The target is the protein with UniProt accession Q0ATU2.

Target sequence: MLDKKARIRTSREYRNVFEKGKRLSGRFLIIYYVENALDNNRFGFITNKKIGMAVIRNRIKRQLRAIVREYQGQVKNKHDIVLVARAGIGKSSFEGMEKDYIAIMKKAGLFARNANKID

Starting antibody Fv, with heavy (HC) and light (LC) chains each numbered sequentially: VH: EVQLVESGGGLVQPGGSLRLSCAASGFTVSDNFMNWVRQAPGKGLEWVSIIYRRGSTEYADWAKGRFTISRDNSKNTLYLQMNSLRAEDTAVYYCAREEEWYYFDYWGQGTLVTVSS VL: AYDMTQSPSTLSASVGDRVTITCQASQSINSWLAWYQQKPGKAPKLLIHEASSLESGVPSRFKGSGSGTEFTLTISSLQPDDFATYYCQQYDLYSGEAWTFGGGTKVEIK

Co-folded model of the target and the binder:
């Protein structure tokens, strides 16, 4: 799982990303991102009640955390990054979520140049 | 040289089935995001289905439960199984390779499916 | 139900003319738009992605421009080989639930 310091924790931190950040959207994910003043990245995850019951939302959060953890060593530092699950994500494949994440992160320029696990 | 060649289209009665094939060369289908896109006669283009690199699949809402995308990696071939066909399914069906960011850089020539009594 | 509107639906022009085709999105799609050429009986061919990025091997007389809601494809000097139907495609999924193509513009040589 993600390290404690790699988590967006407060409403103010989330609001800063949404208000000042850029966004890109795939089929299942919207990713908001903004530079931070730290020496590390922080990640946040949003699954609202429209996605489904708590057990479904918790499964989706676990899947998104697993995707982020798999690629986190390849992400450029100093960014706050929020993954927002879209309403249809509960019917998506894990691979569809992963493609969205990789494609969006590449398009945003957030992956380091020599990221061997991309593609 | 990238090539995509569709086959298996034809005339079929409503309620019938067809299996379309798309033979690929110049690249490996399992390394790419492969799609089916259709075009009704004199109409525009409509996305049908995707198969991801590791074999996960997704469909347009109207295709779910009737159409199945698949592939045979040993033959480098993409398939579309179409069941419970309706007159509105009459179209040229294209296989298309998706560029990493949601547009299609290579297309096959298409195969015509006609659904009529 | 979110649409791309292409205009004109049909256009007649002579060899050497400057031709402009317009594609309009109902909501902003930033620059996430592709242009395709389709000749009768042939598959679509990608010309331009990201509104203005010309694909390799596409003649330089083709130029894409625009952002947000209005996009144009311009052919600076129409050639006989350019007789075709042209489609735009939006791929900004934030603005819509699926890929959406325009209705097409048929370019006829006088």
């Amino acid at each position: 799982m993600l390290d404690k310091k790699a988590r967006i924790r407060t409403s103010r931190e989330y609001r800063n990303v949404f208000e000042k950040g850029k966004r890109l959207s795939g089929r299942f994910l919207i990713i908001y991102y903004v530079e931070n003043a730290l020496d590390n990245n922080r990640f946040g995850f949003i699954t609202n009640k429209k996605i489904g019951m708590a057990v479904i939302r918790n499964r989706i959060k676990r899947q998104l955390r697993a995707i982020v953890r798999e690629y986190q060593g390849q992400v450029k530092n100093k960014h706050d990054i929020v993954l927002v699950a879209r309403a249809g994500i509960g019917k998506s494949s894990f691979e569809g979520m992963e493609k969205d994440y990789i494609a969006i992160m590449k398009k945003a320029g957030l992956f380091a140049r020599n990221a061997n696990k991309i593609d | 040289e990238v090539q995509l060649v569709e086959s298996g289209g034809g005339l079929v009665q409503p309620g019938g089935s067809l299996r379309l094939s798309c033979a690929a060369s110049g690249f490996t289908v399992s390394d790419n995001f492969m799609n089916w896109v259709r075009q009704a006669p004199g109409k525009g283009l409509e996305w049908v289905s995707i198969i991801y690199r590791r074999g996960s699949t997704e469909y347009a809402d109207w295709a779910k439960g009737r159409f199945t995308i698949s592939r045979d990696n040993s033959k480098n071939t993409l398939y579309l199984q179409m069941n419970s066909l309706r007159a509105e399914d009459t179209a040229v069906y294209y296989c298309a390779r998706e560029e990493e960011w949601y547009y299609f850089d290579y297309w096959g020539q298409g195969t015509l499916v006609t659904v009529s009594s | 139900a979110y649409d791309m509107t292409q205009s004109p639906s049909t256009l007649s022009a002579s060899v050497g003319d400057r031709v402009t085709i317009t594609c309009q999105a109902s909501q902003s799609i930033n620059s996430w738009l592709a242009w395709y050429q389709q000749k009768p009986g042939k598959a679509p061919k990608l010309l331009i992605h990201e509104a203005s990025s010309l694909e390799s091997g596409v003649p330089s007389r083709f130029k894409g421009s625009g952002s947000g809601t209005e996009f144009t494809l311009t052919i600076s000097s129409l050639q006989p080989d350019d007789f075709a139907t042209y489609y735009c495609q939006q791929y900004d999924l934030y603005s819509g639930e699926a890929w959406t193509f325009g209705g097409g513009t048929k370019v006829e040589i006088k």

Every structure and outcome here is a computed prediction, and none comes from measurement.

The first step is LC G96L, in CDR-L3, where the glycine only grazes target Arg86. The substitution is expected to reduce affinity. Leucine reaches target Arg27, Phe28, Gly88 and Lys91, so lost contact does not explain the result. The loop may need the backbone freedom of glycine, which stays.

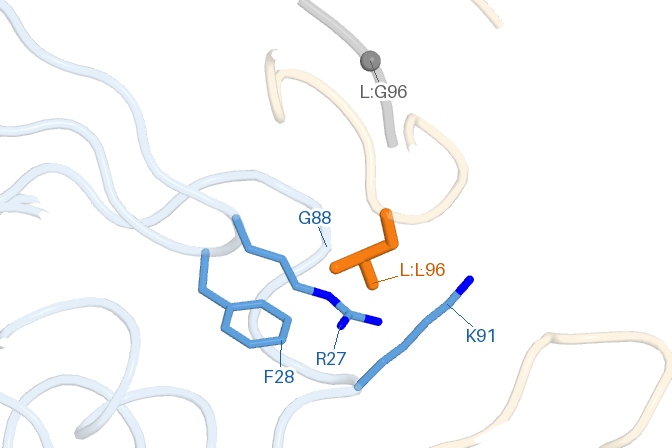
LC G96L is shown with the old binder laid onto the new pose, the old residue gray, the new one orange, and target Arg27, Phe28, Gly88 and Lys91 blue. Throughout, dashed lines are the polar contacts of just the one model drawn; only those that persist from model to model count as bonds in the text.

In the same loop, LC Y91W replaces a tyrosine that has no stable contact with the target. The result is a slight predicted gain, and this variant becomes the best design so far. Tryptophan lies against target Arg27, probably because its larger ring spans a gap that tyrosine cannot.

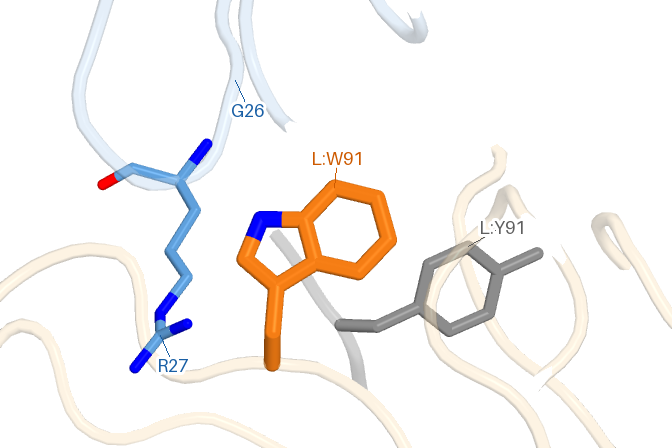
LC Y91W appears beside target Gly26 and Arg27, with the old binder overlaid on the new pose.

LC W99Y changes another CDR-L3 residue, a tryptophan that also rests on target Arg27. The modelled interaction gets stronger, and the substitution is kept. Tyrosine hydrogen-bonds to target Lys99. Elsewhere, LC Ser31 gains a hydrogen bond to target Lys107, and target Arg27 trades one with HC Tyr52 for one with the LC Asp92 backbone. A smaller ring with a hydroxyl may suit this basic patch better.

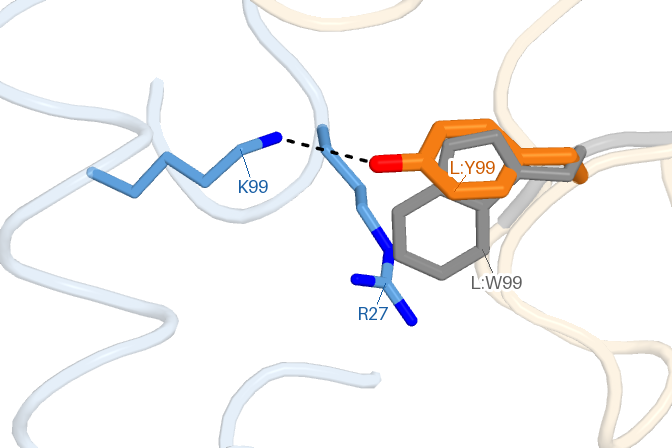
LC W99Y is shown with target Arg27 and Lys99.

HC E100Y alters CDR-H3, where the glutamate makes only marginal contact with target Lys106. It is computed to be probably unfavorable, so glutamate remains. Tyrosine lies along target helix residues Lys99, Ile102 and Ala103, but covering that surface is apparently not enough.

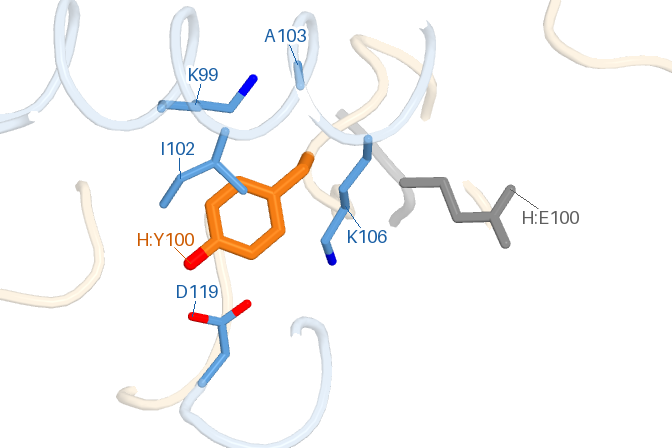
HC E100Y is drawn with target Lys99, Ile102, Ala103, Lys106 and Asp119.

Next, LC W91Q removes the ring that sits against target Gly26 and Arg27. The modelled interaction gets weaker, and tryptophan is retained. Glutamine finds no lasting partner and the binder shifts. HC Glu58 gains hydrogen bonds to target Ser92 and Ser93, while LC contacts with target Arg27, Ala103 and Lys107 disappear. The ring seems to help hold the light chain in position.

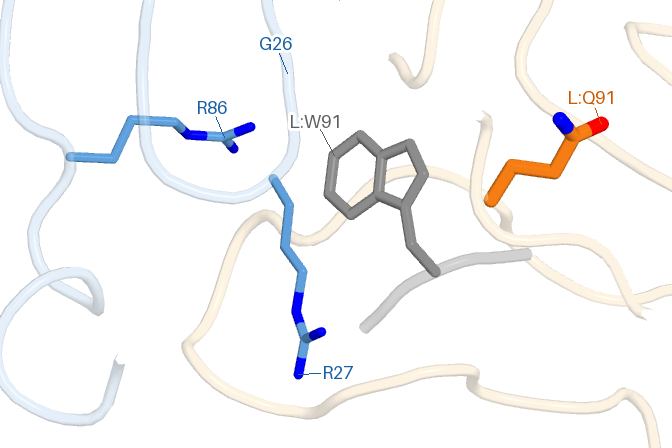
LC W91Q is shown near target Gly26, Arg27 and Arg86.

HC E100M again replaces the glutamate that brushes target Lys106. Predicted affinity is essentially unchanged, and the substitution is set aside. Methionine touches target Lys99, Ile102 and Ala103 and makes a backbone hydrogen bond to that lysine. Other polar contacts appear on the heavy chain and vanish from the light chain, and these changes may cancel.

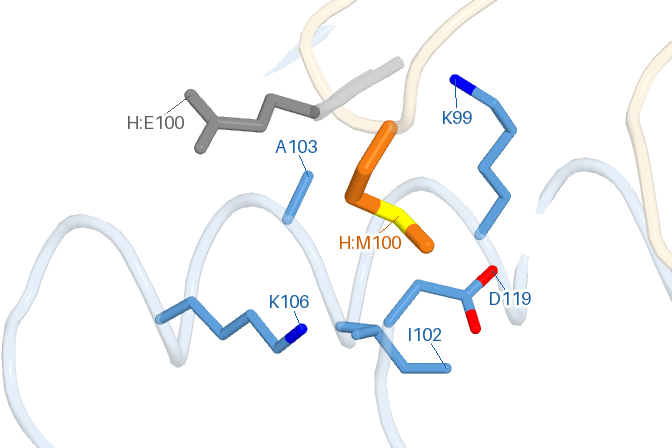
HC E100M appears with target Lys99, Ile102, Ala103, Lys106 and Asp119.

HC E100W exchanges the same lightly engaged glutamate for tryptophan. This is expected to enhance affinity and joins the best design so far. The new residue contacts target Lys99, Ile102, Lys106 and Ile118. Both it and HC Glu99 make backbone hydrogen bonds to target Lys99, although the bonds from LC Asp92 and LC Tyr99 are lost. Its advantage may lie in bridging the target's helix and the loop carrying Ile118, which neither earlier replacement did.

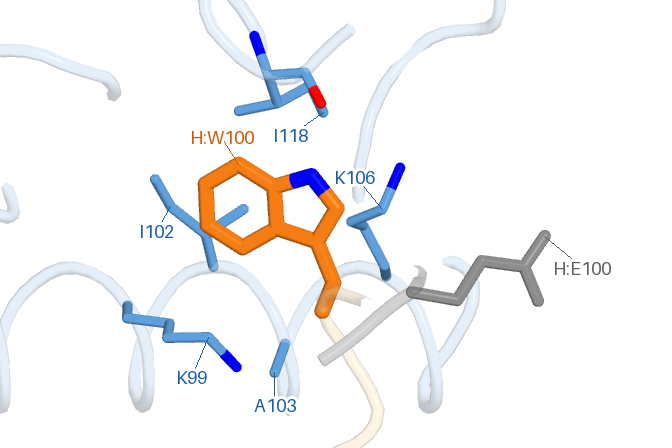
HC E100W is shown among target Lys99, Ile102, Ala103, Lys106 and Ile118.

Further along CDR-H3, HC Y102W replaces a tyrosine that lies against target Arg27 and Asp100 and hydrogen-bonds to the latter. The predicted loss is large, so tyrosine stays. The variant cannot be placed reliably on the target, leaving its contacts unknown. Plausibly the site needs the hydroxyl or has no room for a wider ring.

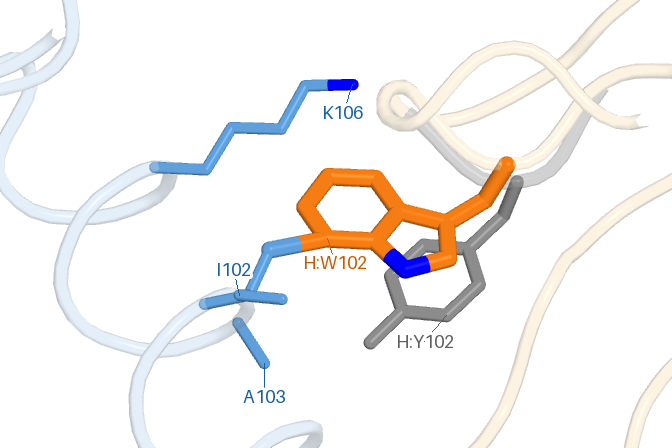
HC Y102W is drawn with target Ile102, Ala103 and Lys106, with the old binder overlaid on the new pose.

In CDR-L1, LC N30P replaces an asparagine that hydrogen-bonds to the backbone of target Ser25. The step is computed to be favorable and is carried forward. Proline nestles against that serine, and HC Trp101 gains a hydrogen bond to the target Ala103 backbone, while HC Arg54 loses a salt bridge to target Glu95. Proline may stiffen the loop in a suitable shape, repaying the lost bonds.

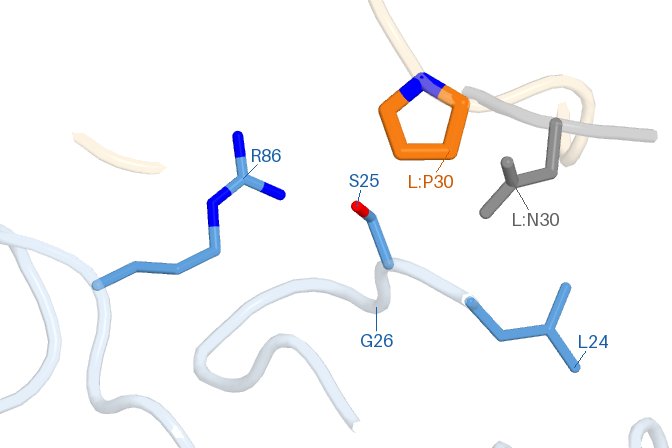
LC N30P is shown with target Leu24, Ser25, Gly26 and Arg86.

LC E50K changes a CDR-L2 glutamate that forms a salt bridge with target Lys107. A predicted loss follows, and the substitution is dropped. The new lysine scarcely meets target Lys107, and polar contacts gained by the heavy chain do not compensate. Repulsion between the positive charges is a likely cause.

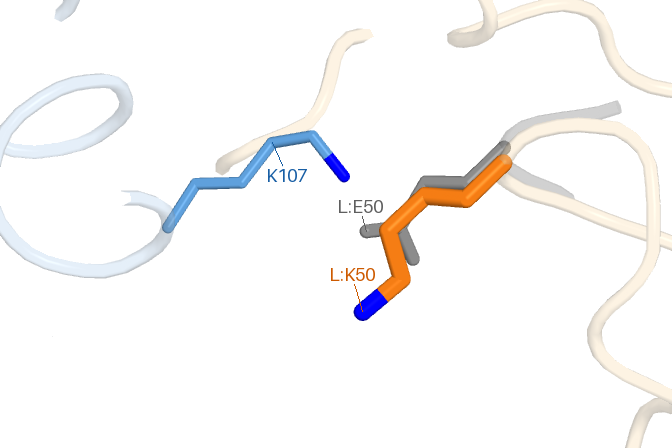
LC E50K is shown beside target Lys107.

LC E50S replaces the same salt-bridging glutamate with serine. The modelled interaction gets slightly stronger, making this the best design so far. Serine hydrogen-bonds to target Lys107, so the salt bridge appears dispensable. A small neutral group may serve the lysine at a lower cost in shedding water.

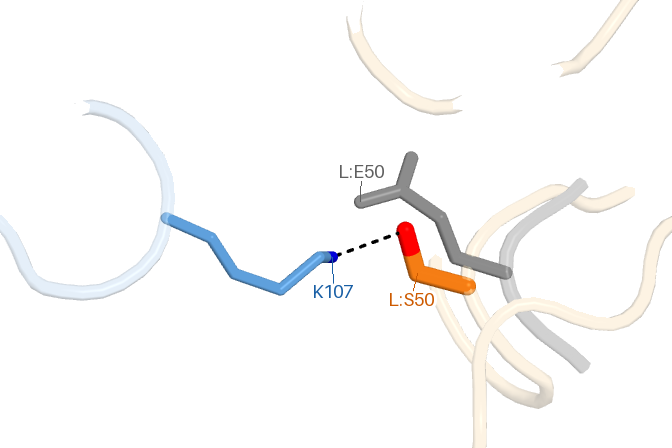
LC E50S is shown beside target Lys107.

HC W100S removes the ring that spans target Lys99, Ile102, Lys106 and Ile118. It is expected to reduce affinity and is not adopted. Serine offers only a hydrogen bond to target Lys106. Its neighbors also let go, with HC Glu99 losing its bond to target Lys99 and HC Trp101 leaving target Ala103. Bulk here seems to seat this whole stretch of the loop.

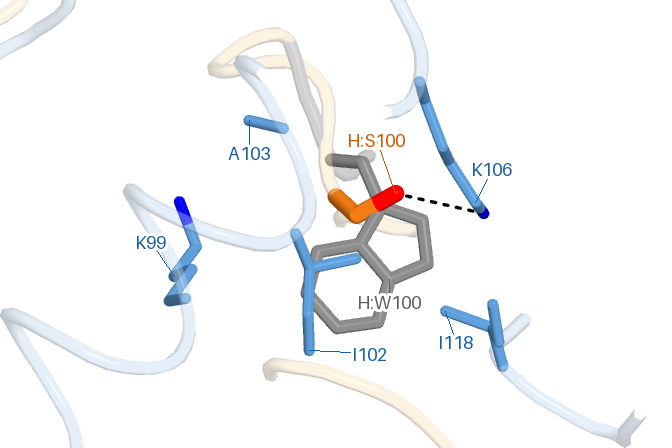
HC W100S appears with target Lys99, Ile102, Ala103, Lys106 and Ile118.

HC W100M swaps that same bridging ring for a flexible nonpolar chain. Computed affinity is about the same, and tryptophan stays. Methionine keeps the backbone hydrogen bond and touches target Lys99, Ile102, Ala103 and now Ile118. Earlier it only matched glutamate, so its value may depend on whether the surrounding design lets it reach target Ile118.

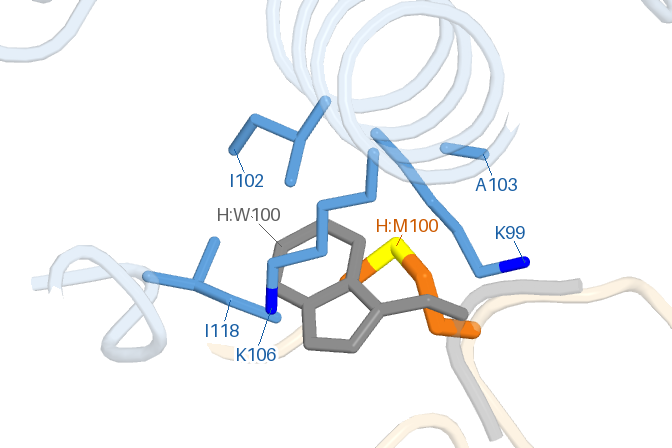
HC W100M is drawn with target Lys99, Ile102, Ala103, Lys106 and Ile118.

In CDR-H2, HC R53T replaces an arginine that only skims target Tyr71, Glu95, Ile102 and Asp119. The substitution is computed to be strongly unfavorable, and arginine is kept. No dependable binding pose emerges, and such faint contacts do not explain the loss. Arginine may support the loop's shape or complement the nearby acidic residues.

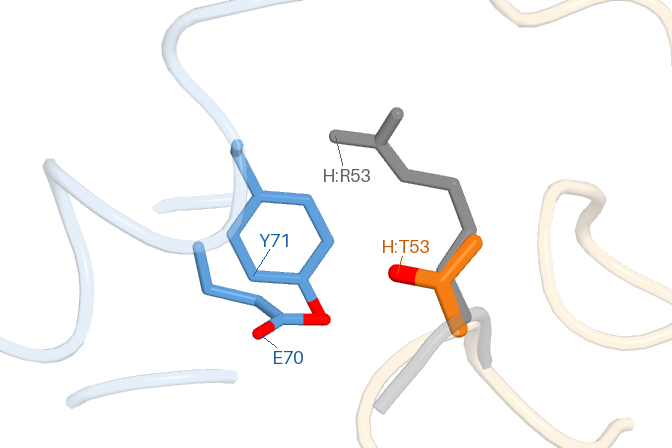
HC R53T is shown with target Glu70 and Tyr71, with the old binder overlaid on the new pose.

The best design overall combines HC E100W with LC N30P+E50S+Y91W+W99Y. Its interface is modelled with confidence, and its predicted gain over the start is large.

Final sequence: VH: EVQLVESGGGLVQPGGSLRLSCAASGFTVSDNFMNWVRQAPGKGLEWVSIIYRRGSTEYADWAKGRFTISRDNSKNTLYLQMNSLRAEDTAVYYCAREEWWYYFDYWGQGTLVTVSS VL: AYDMTQSPSTLSASVGDRVTITCQASQSIPSWLAWYQQKPGKAPKLLIHSASSLESGVPSRFKGSGSGTEFTLTISSLQPDDFATYYCQQWDLYSGEAYTFGGGTKVEIK

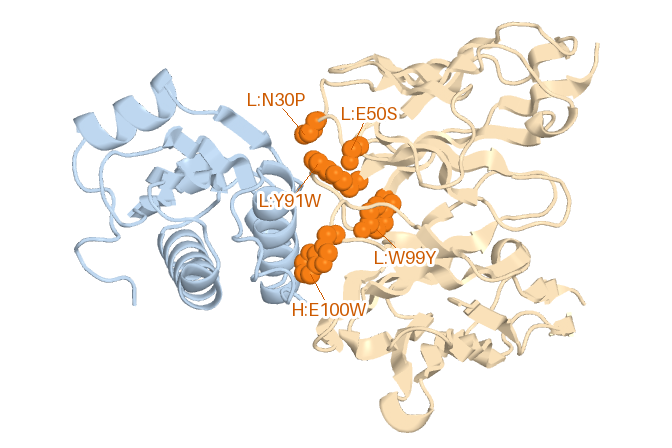
The whole final complex is shown with the target pale blue, the binder pale orange and the side chains that differ from the start as orange spheres.

The predictions favor a binder that grips both the target helix from Glu95 to Lys107 and the target segment from Ser25 to Arg27. Target Lys99 is central, surrounded by HC Phe33, HC Tyr52 and CDR-H3, and paired with HC Glu98. CDR-H2 hydrogen-bonds to target Glu95, HC Arg54 pairs with target Glu70 and Glu98, and HC Glu58 pairs with target Arg27. HC Trp101 and LC Trp32 cover the helix around target Ala103 and Lys107.

Among the varied positions, the models prefer a large nonpolar side chain at HC 100 that reaches target Ile118, tryptophan at LC 91, tyrosine at LC 99, proline at LC 30 and, narrowly, serine at LC 50. They disfavor a lysine facing target Lys107, smaller polar residues at HC 100 or LC 91, and the replacements tried for LC Gly96, HC Tyr102 and HC Arg53. Added contact alone does not ensure a predicted gain, and a residue with little contact is not necessarily free to change.